The target is a bacterial restriction alleviation protein of the Lar family, or possibly one domain of it: MAEDKKHNCHVCGLYSEDLPWGKDGQSPTYIICDCCGVEFGNEDYTVESTKKYREEWIKKGAPWFISKAKPLNWSLERQLMNIPNKFK

The starting binder is a 125-residue nanobody: EVQLVESGGGLVQPGGSLRLSCAASGFTFSIHRMSWVRQAPGKGLEWVATISSKGASSYYVDSVKGRFTISRDNAKKSLYLQMNSLRAEDTAVYYCARRARGPFIPDDLSALDHRGQGTLVTVSS

Predicted starting complex, target first:
């Protein structure tokens, strides 16, 4: 139950009222995460590809895909805590 | 062996329309985000639009919003740019460009790993 973070991007942990991978966790929306820019169902299709995308994103300075969506006091460290455990 | 071939450019009057096409081959088209970029005479390369790999999301430079529409047909391995209400400042060589897989922001030209030879659009009265 505590592992069910279905509202959270597998790459960066961003919360969304929508479900990036649907109610069953297997129905990707192909929407782009406002934070890390991953396309749900594409670069996050496997655990390995998710971690590779995250590493590259962090190496580039963790830029927001939609810069205007970035919260004023945003913390990368705190947001990464929201990544579902399977994808850490 | 990645090939991108643009077509559909030409001479058009201000206020007119053109539709650009890009035929892709030599790679898995449906997993790559794609962009249109342009280069006006004597100027540097400018990002115009980006479309997600499944076409669910599109992003545009502000100067073309509401006038240009990027689209794709993954079954035909084709990328399109519908250009309406054309202006003289839209005169440029337009390039179809593939984006490298991985993180980027929509207008990041450094993420483009291949582009075609371009098609010329001239907007003139």
């Amino acid at each position: 139950m505590a592992e069910d973070k279905k509202h959270n991007c597998h790459v960066c942990g961003l919360y969304s009222e929508d479900l990036p991978w649907g109610k069953d966790g297997q129905s990707p929306t192909y929407i782009i995460c406002d934070c890390c820019g991953v396309e749900f169902g594409n670069e996050d299709y496997t655990v390995e590809s998710t971690k590779k995308y995250r590493e590259e994103w962090i190496k580039k300075g963790a830029p927001w895909f939609i810069s205007k969506a970035k919260p004023l006091n945003w913390s990368l460290e705190r947001q990464l805590m929201n990544i579902p455990n399977k994808f850490k | 062996e990645v090939q991108l071939v643009e077509s559909g450019g030409g001479l058009v009057q201000p206020g007119g329309s053109l539709r650009l096409s890009c035929a892709a081959s030599g790679f898995t088209f449906s997993i790559h985000r794609m962009s249109w970029v342009r280069q006006a005479p004597g100027k540097g390369l400018e990002w115009v639009a980006t479309i997600s790999s499944k076409g669910a999301s599109s992003y545009y430079v502000d100067s073309v919003k509401g006038r240009f529409t990027i689209s794709r047909d993954n079954a035909k391995k084709s990328l399109y740019l519908q250009m309406n209400s054309l202006r003289a400042e839209d005169t440029a060589v337009y390039y179809c460009a593939r984006r490298a897989r991985g993180p980027f922001i929509p207008d990041d030209l450094s993420a483009l790993d291949h582009r075609g030879q371009g098609t010329l659009v001239t907007v003139s009265s």

The site includes the target's strand residues Tyr30, Ile32 and Glu39, loop residues Asn42, Glu43 and Phe65, and a helical patch of Tyr53, Glu56, Trp57 and Lys60. Initially, the nanobody's CDR1 and CDR2 loops meet the polar area around target Glu39, while CDR3 reaches the helix. Numbering is sequential along each chain and follows no antibody scheme. All structures and outcomes are computed rather than measured, with each outcome reflecting how a structure prediction model rates the interface.

Q: What does Ser53→Leu in CDR2 do to the starting design?

A: Predicted affinity falls sharply. Ser53 hydrogen-bonds to target Glu39 and Asn42, whereas the leucine candidate cannot be placed reliably. A bulky side chain with no hydroxyl probably suits this polar spot poorly.

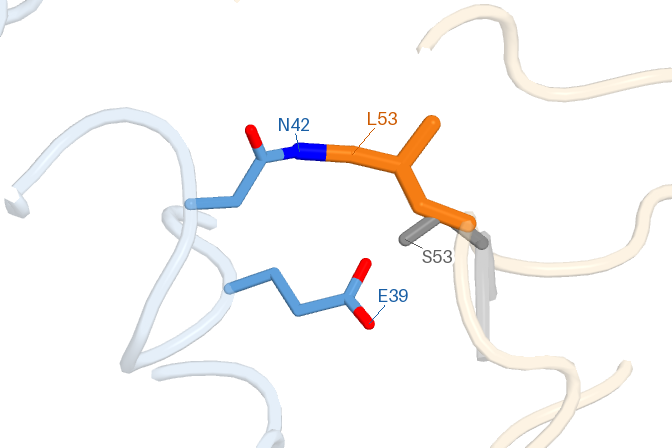
Ser53→Leu beside target Glu39 and Asn42, with the old side chain gray, the new one orange and target residues blue. Dashes in these pictures mark polar contacts in a single prediction; some don't hold up in repeat predictions, and the text doesn't count them.

Q: How does Ser52→Gly/Ile105→Pro compare with the start?

A: It scores far above and becomes the working design. Position 52 grazes target Ile32 and Glu39 either way, and Pro105 newly brushes target Phe65. Binder Ala56 and Tyr59 gain packing on target Tyr30 and Ile66 respectively, although Lys54 and Phe104 lose contacts. The loops may settle better, but neither mutation can be credited alone.

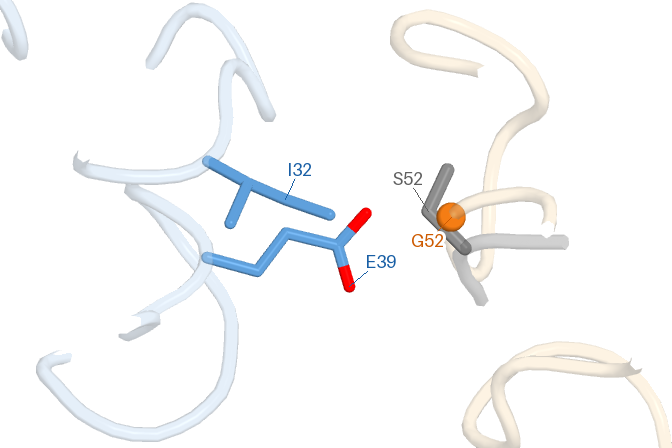
Ser52→Gly beside target Ile32 and Glu39.

Q: What happens with Arg33→Asp/Pro106→Ile?

A: The candidate scores below the working design. In CDR1, Arg33 packs against target Ile32, hydrogen-bonds to the Gly37 backbone and forms a salt bridge with Glu43. The pose now shifts, putting Asp33 near the like charges of target Glu17 and Asp18, while position 106 leaves target Phe65. Charge reversal is a plausible cause, though it is not isolated.

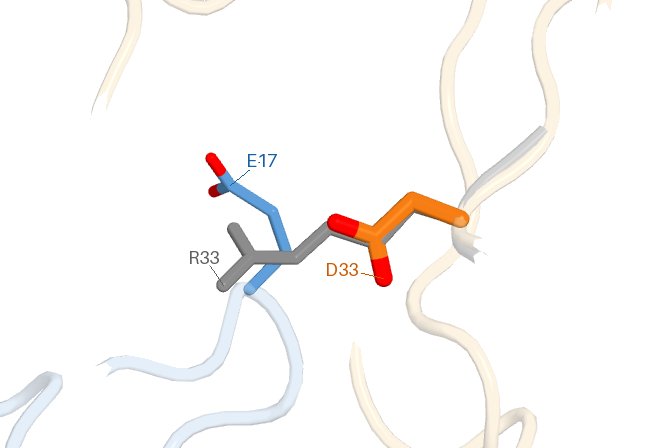
Arg33→Asp near target Glu17, with the old binder laid onto the new pose.

Q: And Arg99→Ile in CDR3?

A: Predicted affinity falls steeply. Neither residue touches the target consistently. Binder Tyr59 loses target Ile32 and Arg33 gains a salt bridge to target Glu39, which hardly explains so large a drop. Arg99 may support the loop's shape.

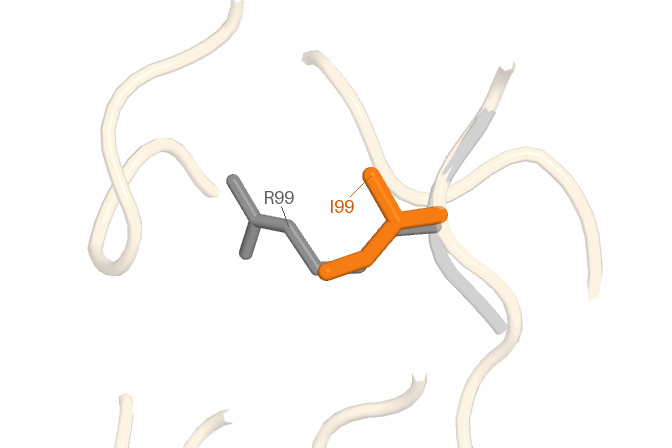
Arg99→Ile, with no target residue near enough to draw.

Q: How does Ala56→Gly/Pro105→Gly fare?

A: It scores about level and is not kept. Removing the methyl group at CDR2 position 56 loosens contact with target Tyr30, and position 105 still skims target Phe65. Neither side chain appears essential.

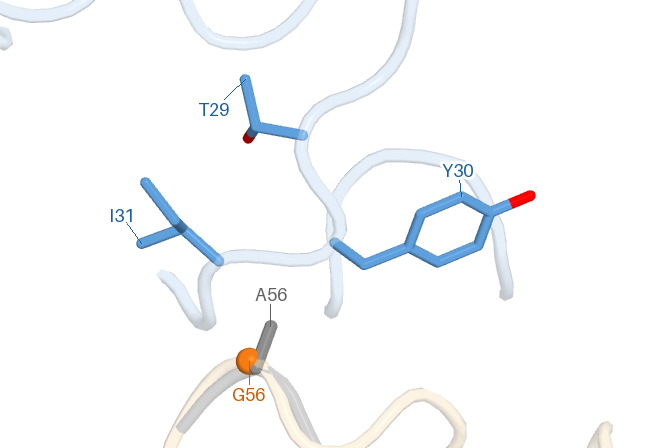
Ala56→Gly beside target Thr29, Tyr30 and Ile31.

Q: What comes of Pro103→Trp in CDR3?

A: Predicted affinity falls. Pro103 nestles against target Tyr53, Glu56, Trp57 and Lys60. Tryptophan loses target Glu56 but reaches Pro63 and adds hydrogen bonds to Cys36 and Lys60. The added contacts do not explain the decline; proline's compact, rigid ring may matter more.

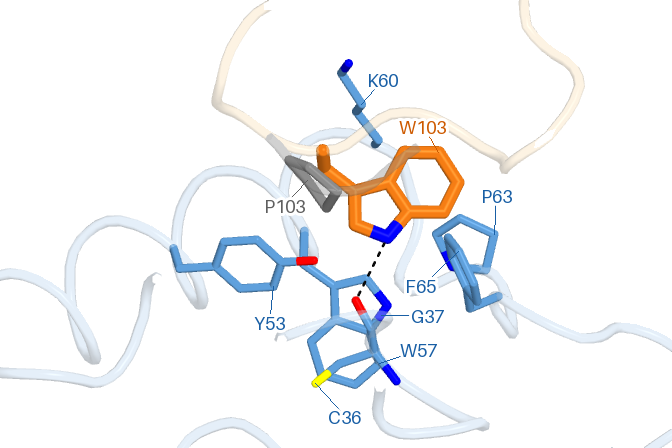
Pro103→Trp among target residues including Cys36, Tyr53, Trp57 and Lys60.

Q: Where does Arg33→Ile/Lys54→Arg land?

A: It scores below the working design. Arg54 keeps the lysine's packing on target Tyr30 and adds a hydrogen bond to it. Ile33, however, cannot reproduce arginine's polar links to target Gly37 and Glu43, a loss that probably outweighs the gain.

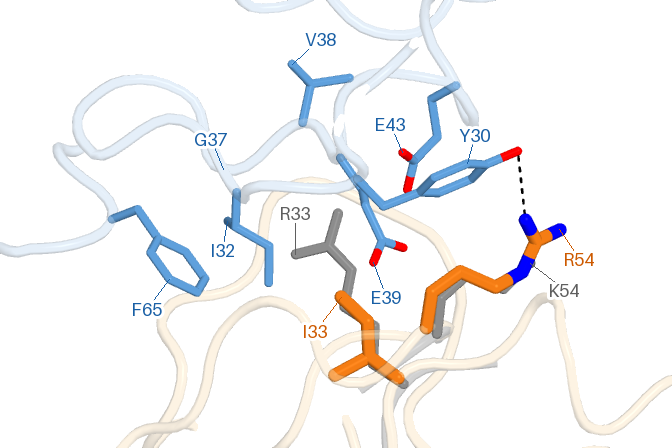
Arg33→Ile/Lys54→Arg with target residues including Tyr30, Gly37, Glu39 and Glu43.

Q: What is the effect of Arg101→Ser in CDR3?

A: Predicted affinity holds about steady, and the working design stays. The hydrogen bond to target Asn42 disappears, while binder Arg33 picks up target Glu39. The lost bond seems either dispensable or compensated.

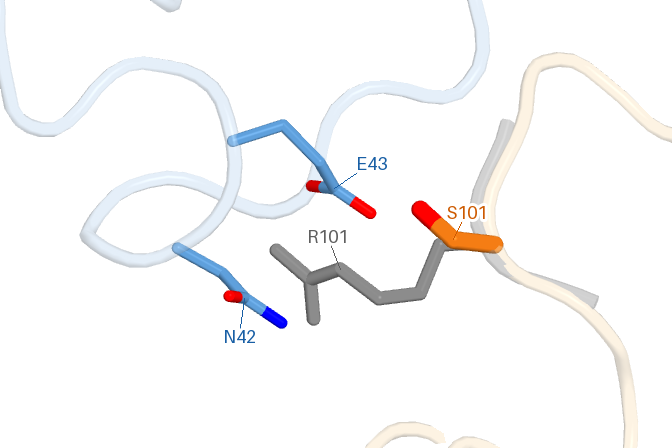
Arg101→Ser near target Asn42 and Glu43.

Q: What about Gly52→Lys?

A: This candidate scores far below the working design. Glycine lies just within reach of target Ile32 and Glu39, and with lysine the model finds no dependable arrangement. A positive charge might seem to suit the nearby glutamate, but there is probably too little room.

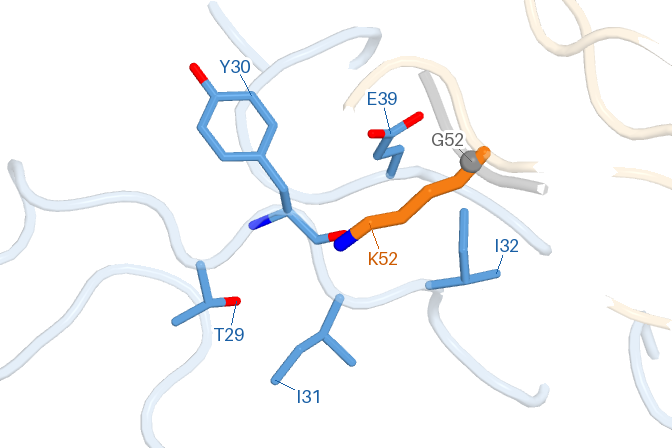
Gly52→Lys with target residues including Tyr30, Ile32 and Glu39.

Q: How does the design respond to Phe104→Glu in CDR3?

A: Its predicted affinity falls. Packing against target Lys60 gives way to a salt bridge with the same residue, and among other shifts binder Tyr59 loses target Ile32. The charge pair may not repay the cost of stripping water from both partners.

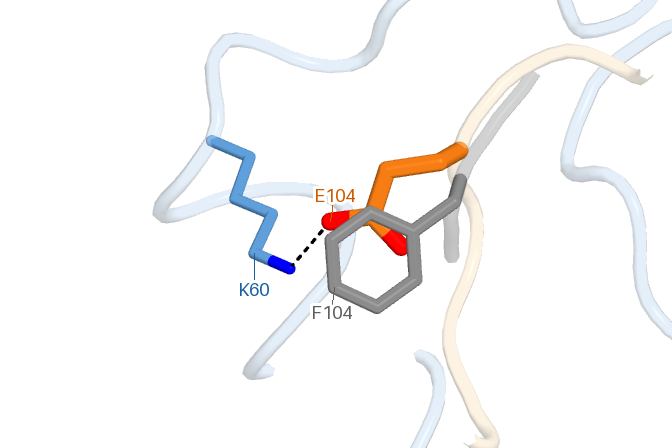
Phe104→Glu beside target Lys60.

Q: What does Gly102→Leu/Pro103→Trp do?

A: It scores far below the working design. Trp103 makes the same contacts as it does alone, and Leu102 loses glycine's faint contact with target Tyr53 and Glu56. The drop exceeds that for tryptophan alone, suggesting that leucine adds a penalty in this pairing, perhaps by straining the loop.

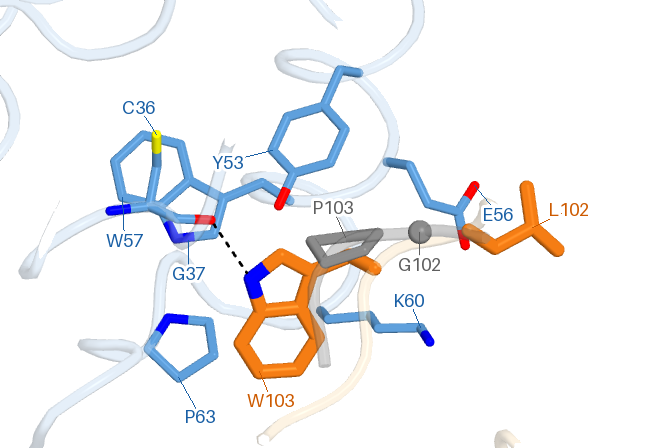
Gly102→Leu/Pro103→Trp with target residues including Tyr53, Glu56, Trp57 and Lys60.

Q: And Ser58→Thr in CDR2?

A: Predicted affinity is essentially unchanged, and serine stays. Neither residue makes lasting contact with the target, so the extra methyl group presumably has little to act on.

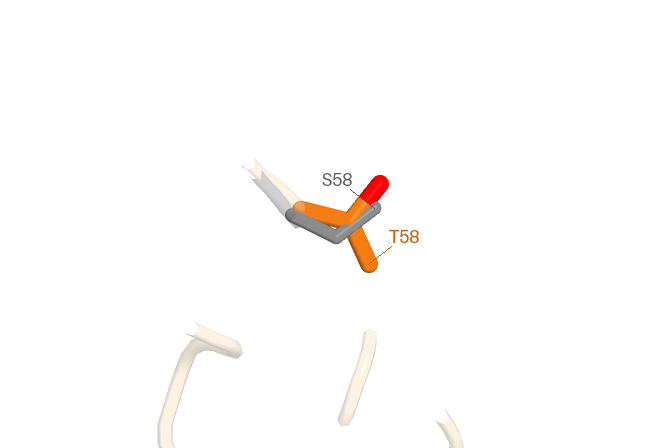
Ser58→Thr, with no target residue close enough to show.

Q: How does Gly102→Glu/Pro105→Val compare?

A: It scores on a par with the working design and is not carried forward. Both positions previously just skim the target; now Glu102 forms a salt bridge with target Lys60 and Val105 rests on target Pro63. Binder Pro103 trades its packing on that lysine for a backbone hydrogen bond, so gains and losses may cancel.

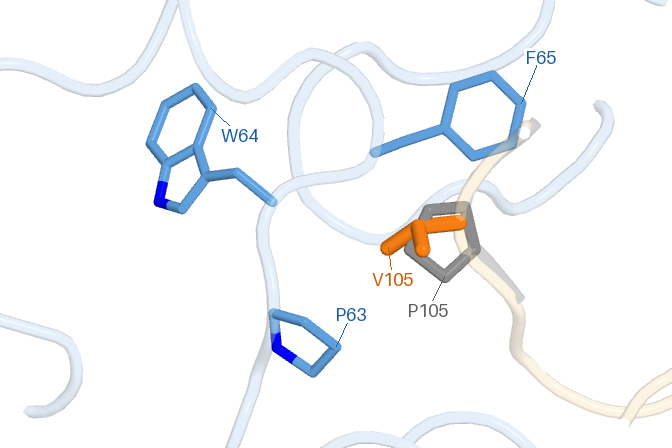
Pro105→Val beside target Pro63, Trp64 and Phe65.

Q: What happens with Pro106→Val in CDR3?

A: Predicted affinity rises, and this becomes the working design. Valine keeps proline's packing on target Phe65, extends it to Ile66 and forms a backbone-to-backbone hydrogen bond with Phe65. Proline has no amide hydrogen to donate, so freeing that group plausibly helps. Binder Pro105 also gains target Pro63, and Arg33 pairs with target Glu39, although that salt bridge also appears in lower-scoring candidates.

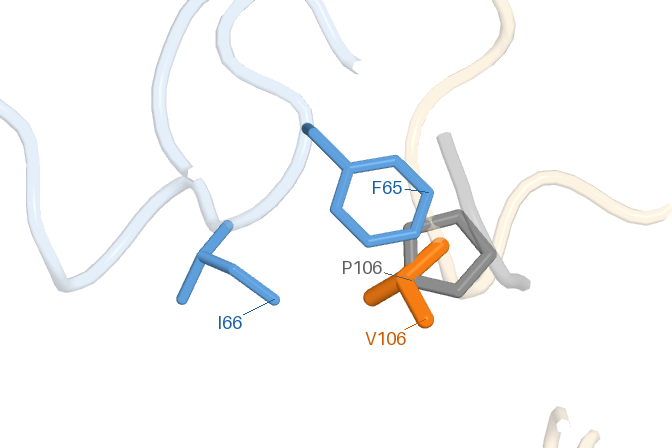
Pro106→Val beside target Phe65 and Ile66.

Q: What comes of Gly52→Ile/Pro103→Phe?

A: The pair scores far below the new working design. Ile52 presses on target Ile32 and Glu39, and Phe103 spreads beyond the helix to target Cys36 and Phe65. Meanwhile, binder Ala56, Ser57 and Arg101 lose target Tyr30, Ile32 and Asn42 respectively. Added bulk may displace these residues, consistent with earlier enlargements at both positions.

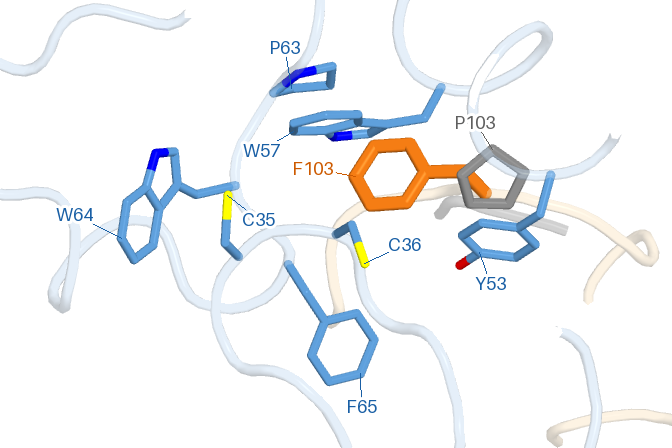
Pro103→Phe among target residues including Cys36, Tyr53, Trp57 and Phe65.

Q: How does Val106→Met fare?

A: It scores about the same, so valine stays. Methionine preserves the backbone hydrogen bond to target Phe65 and the packing on Phe65 and Ile66. The exact shape of the hydrophobic side chain seems secondary here.

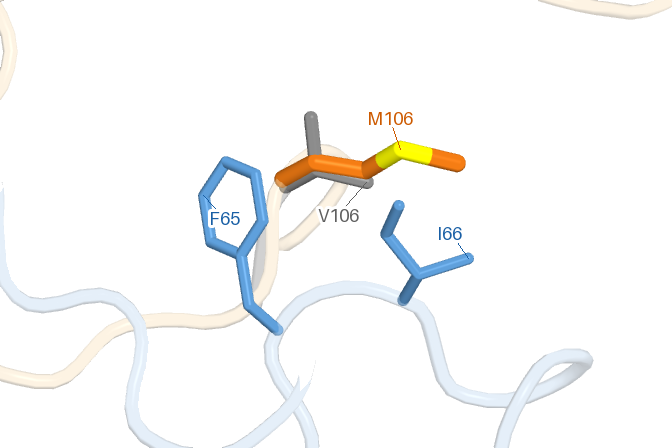
Val106→Met beside target Phe65 and Ile66.

Q: What is the effect of Lys54→Leu/Gly102→Lys?

A: Predicted affinity falls a long way. In the working design, Lys54 lies against target Tyr30 and Gly102 grazes target Tyr53, but this candidate has no trustworthy placement to compare. Lys102 might be repelled by target Lys60, though either mutation could be responsible.

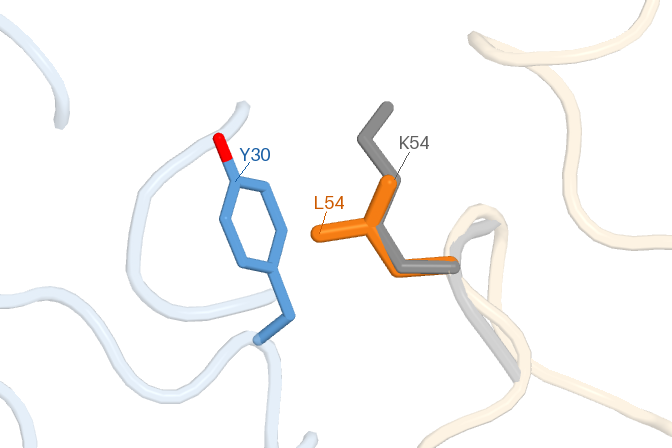
Lys54→Leu beside target Tyr30, with the candidate laid onto the earlier design's pose.

The best design overall carries Ser52→Gly/Ile105→Pro/Pro106→Val, scores far above the start and has a confidently predicted interface: EVQLVESGGGLVQPGGSLRLSCAASGFTFSIHRMSWVRQAPGKGLEWVATIGSKGASSYYVDSVKGRFTISRDNAKKSLYLQMNSLRAEDTAVYYCARRARGPFPVDDLSALDHRGQGTLVTVSS

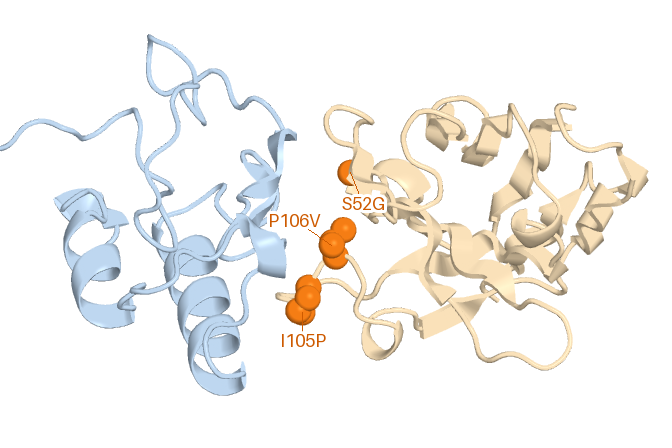
The final complex, with the target pale blue, the binder pale orange and side chains that differ from the start as orange spheres.

Against the target's strands and acidic patch, the predictions favor arginine at binder position 33, pairing with target Glu39 and Glu43. They also favor a small hydrogen-bonding residue at 53 and minimal bulk at 52. Around these, binder Lys54 and Ala56 cover target Tyr30, Ser57 and Tyr59 meet target Ile32, and framework Asp62 pairs with target Lys68.

In CDR3, the predictions favor compact proline at 103 against the helix and phenylalanine over glutamate at 104. At 106 they prefer a hydrophobic residue with a free backbone amide, such as valine or methionine, facing target Phe65 and Ile66. Binder Arg99 is worth keeping despite its lack of steady contact, while positions 56, 58, 101 and 105 tolerate some variation.

The changes to avoid are large side chains at 52, 53 or 103 and loss of the arginine at 33 or 99. Leucine or lysine at 102 also deserves caution, though each appears only alongside another mutation. An added contact or salt bridge does not by itself raise predicted affinity for this target.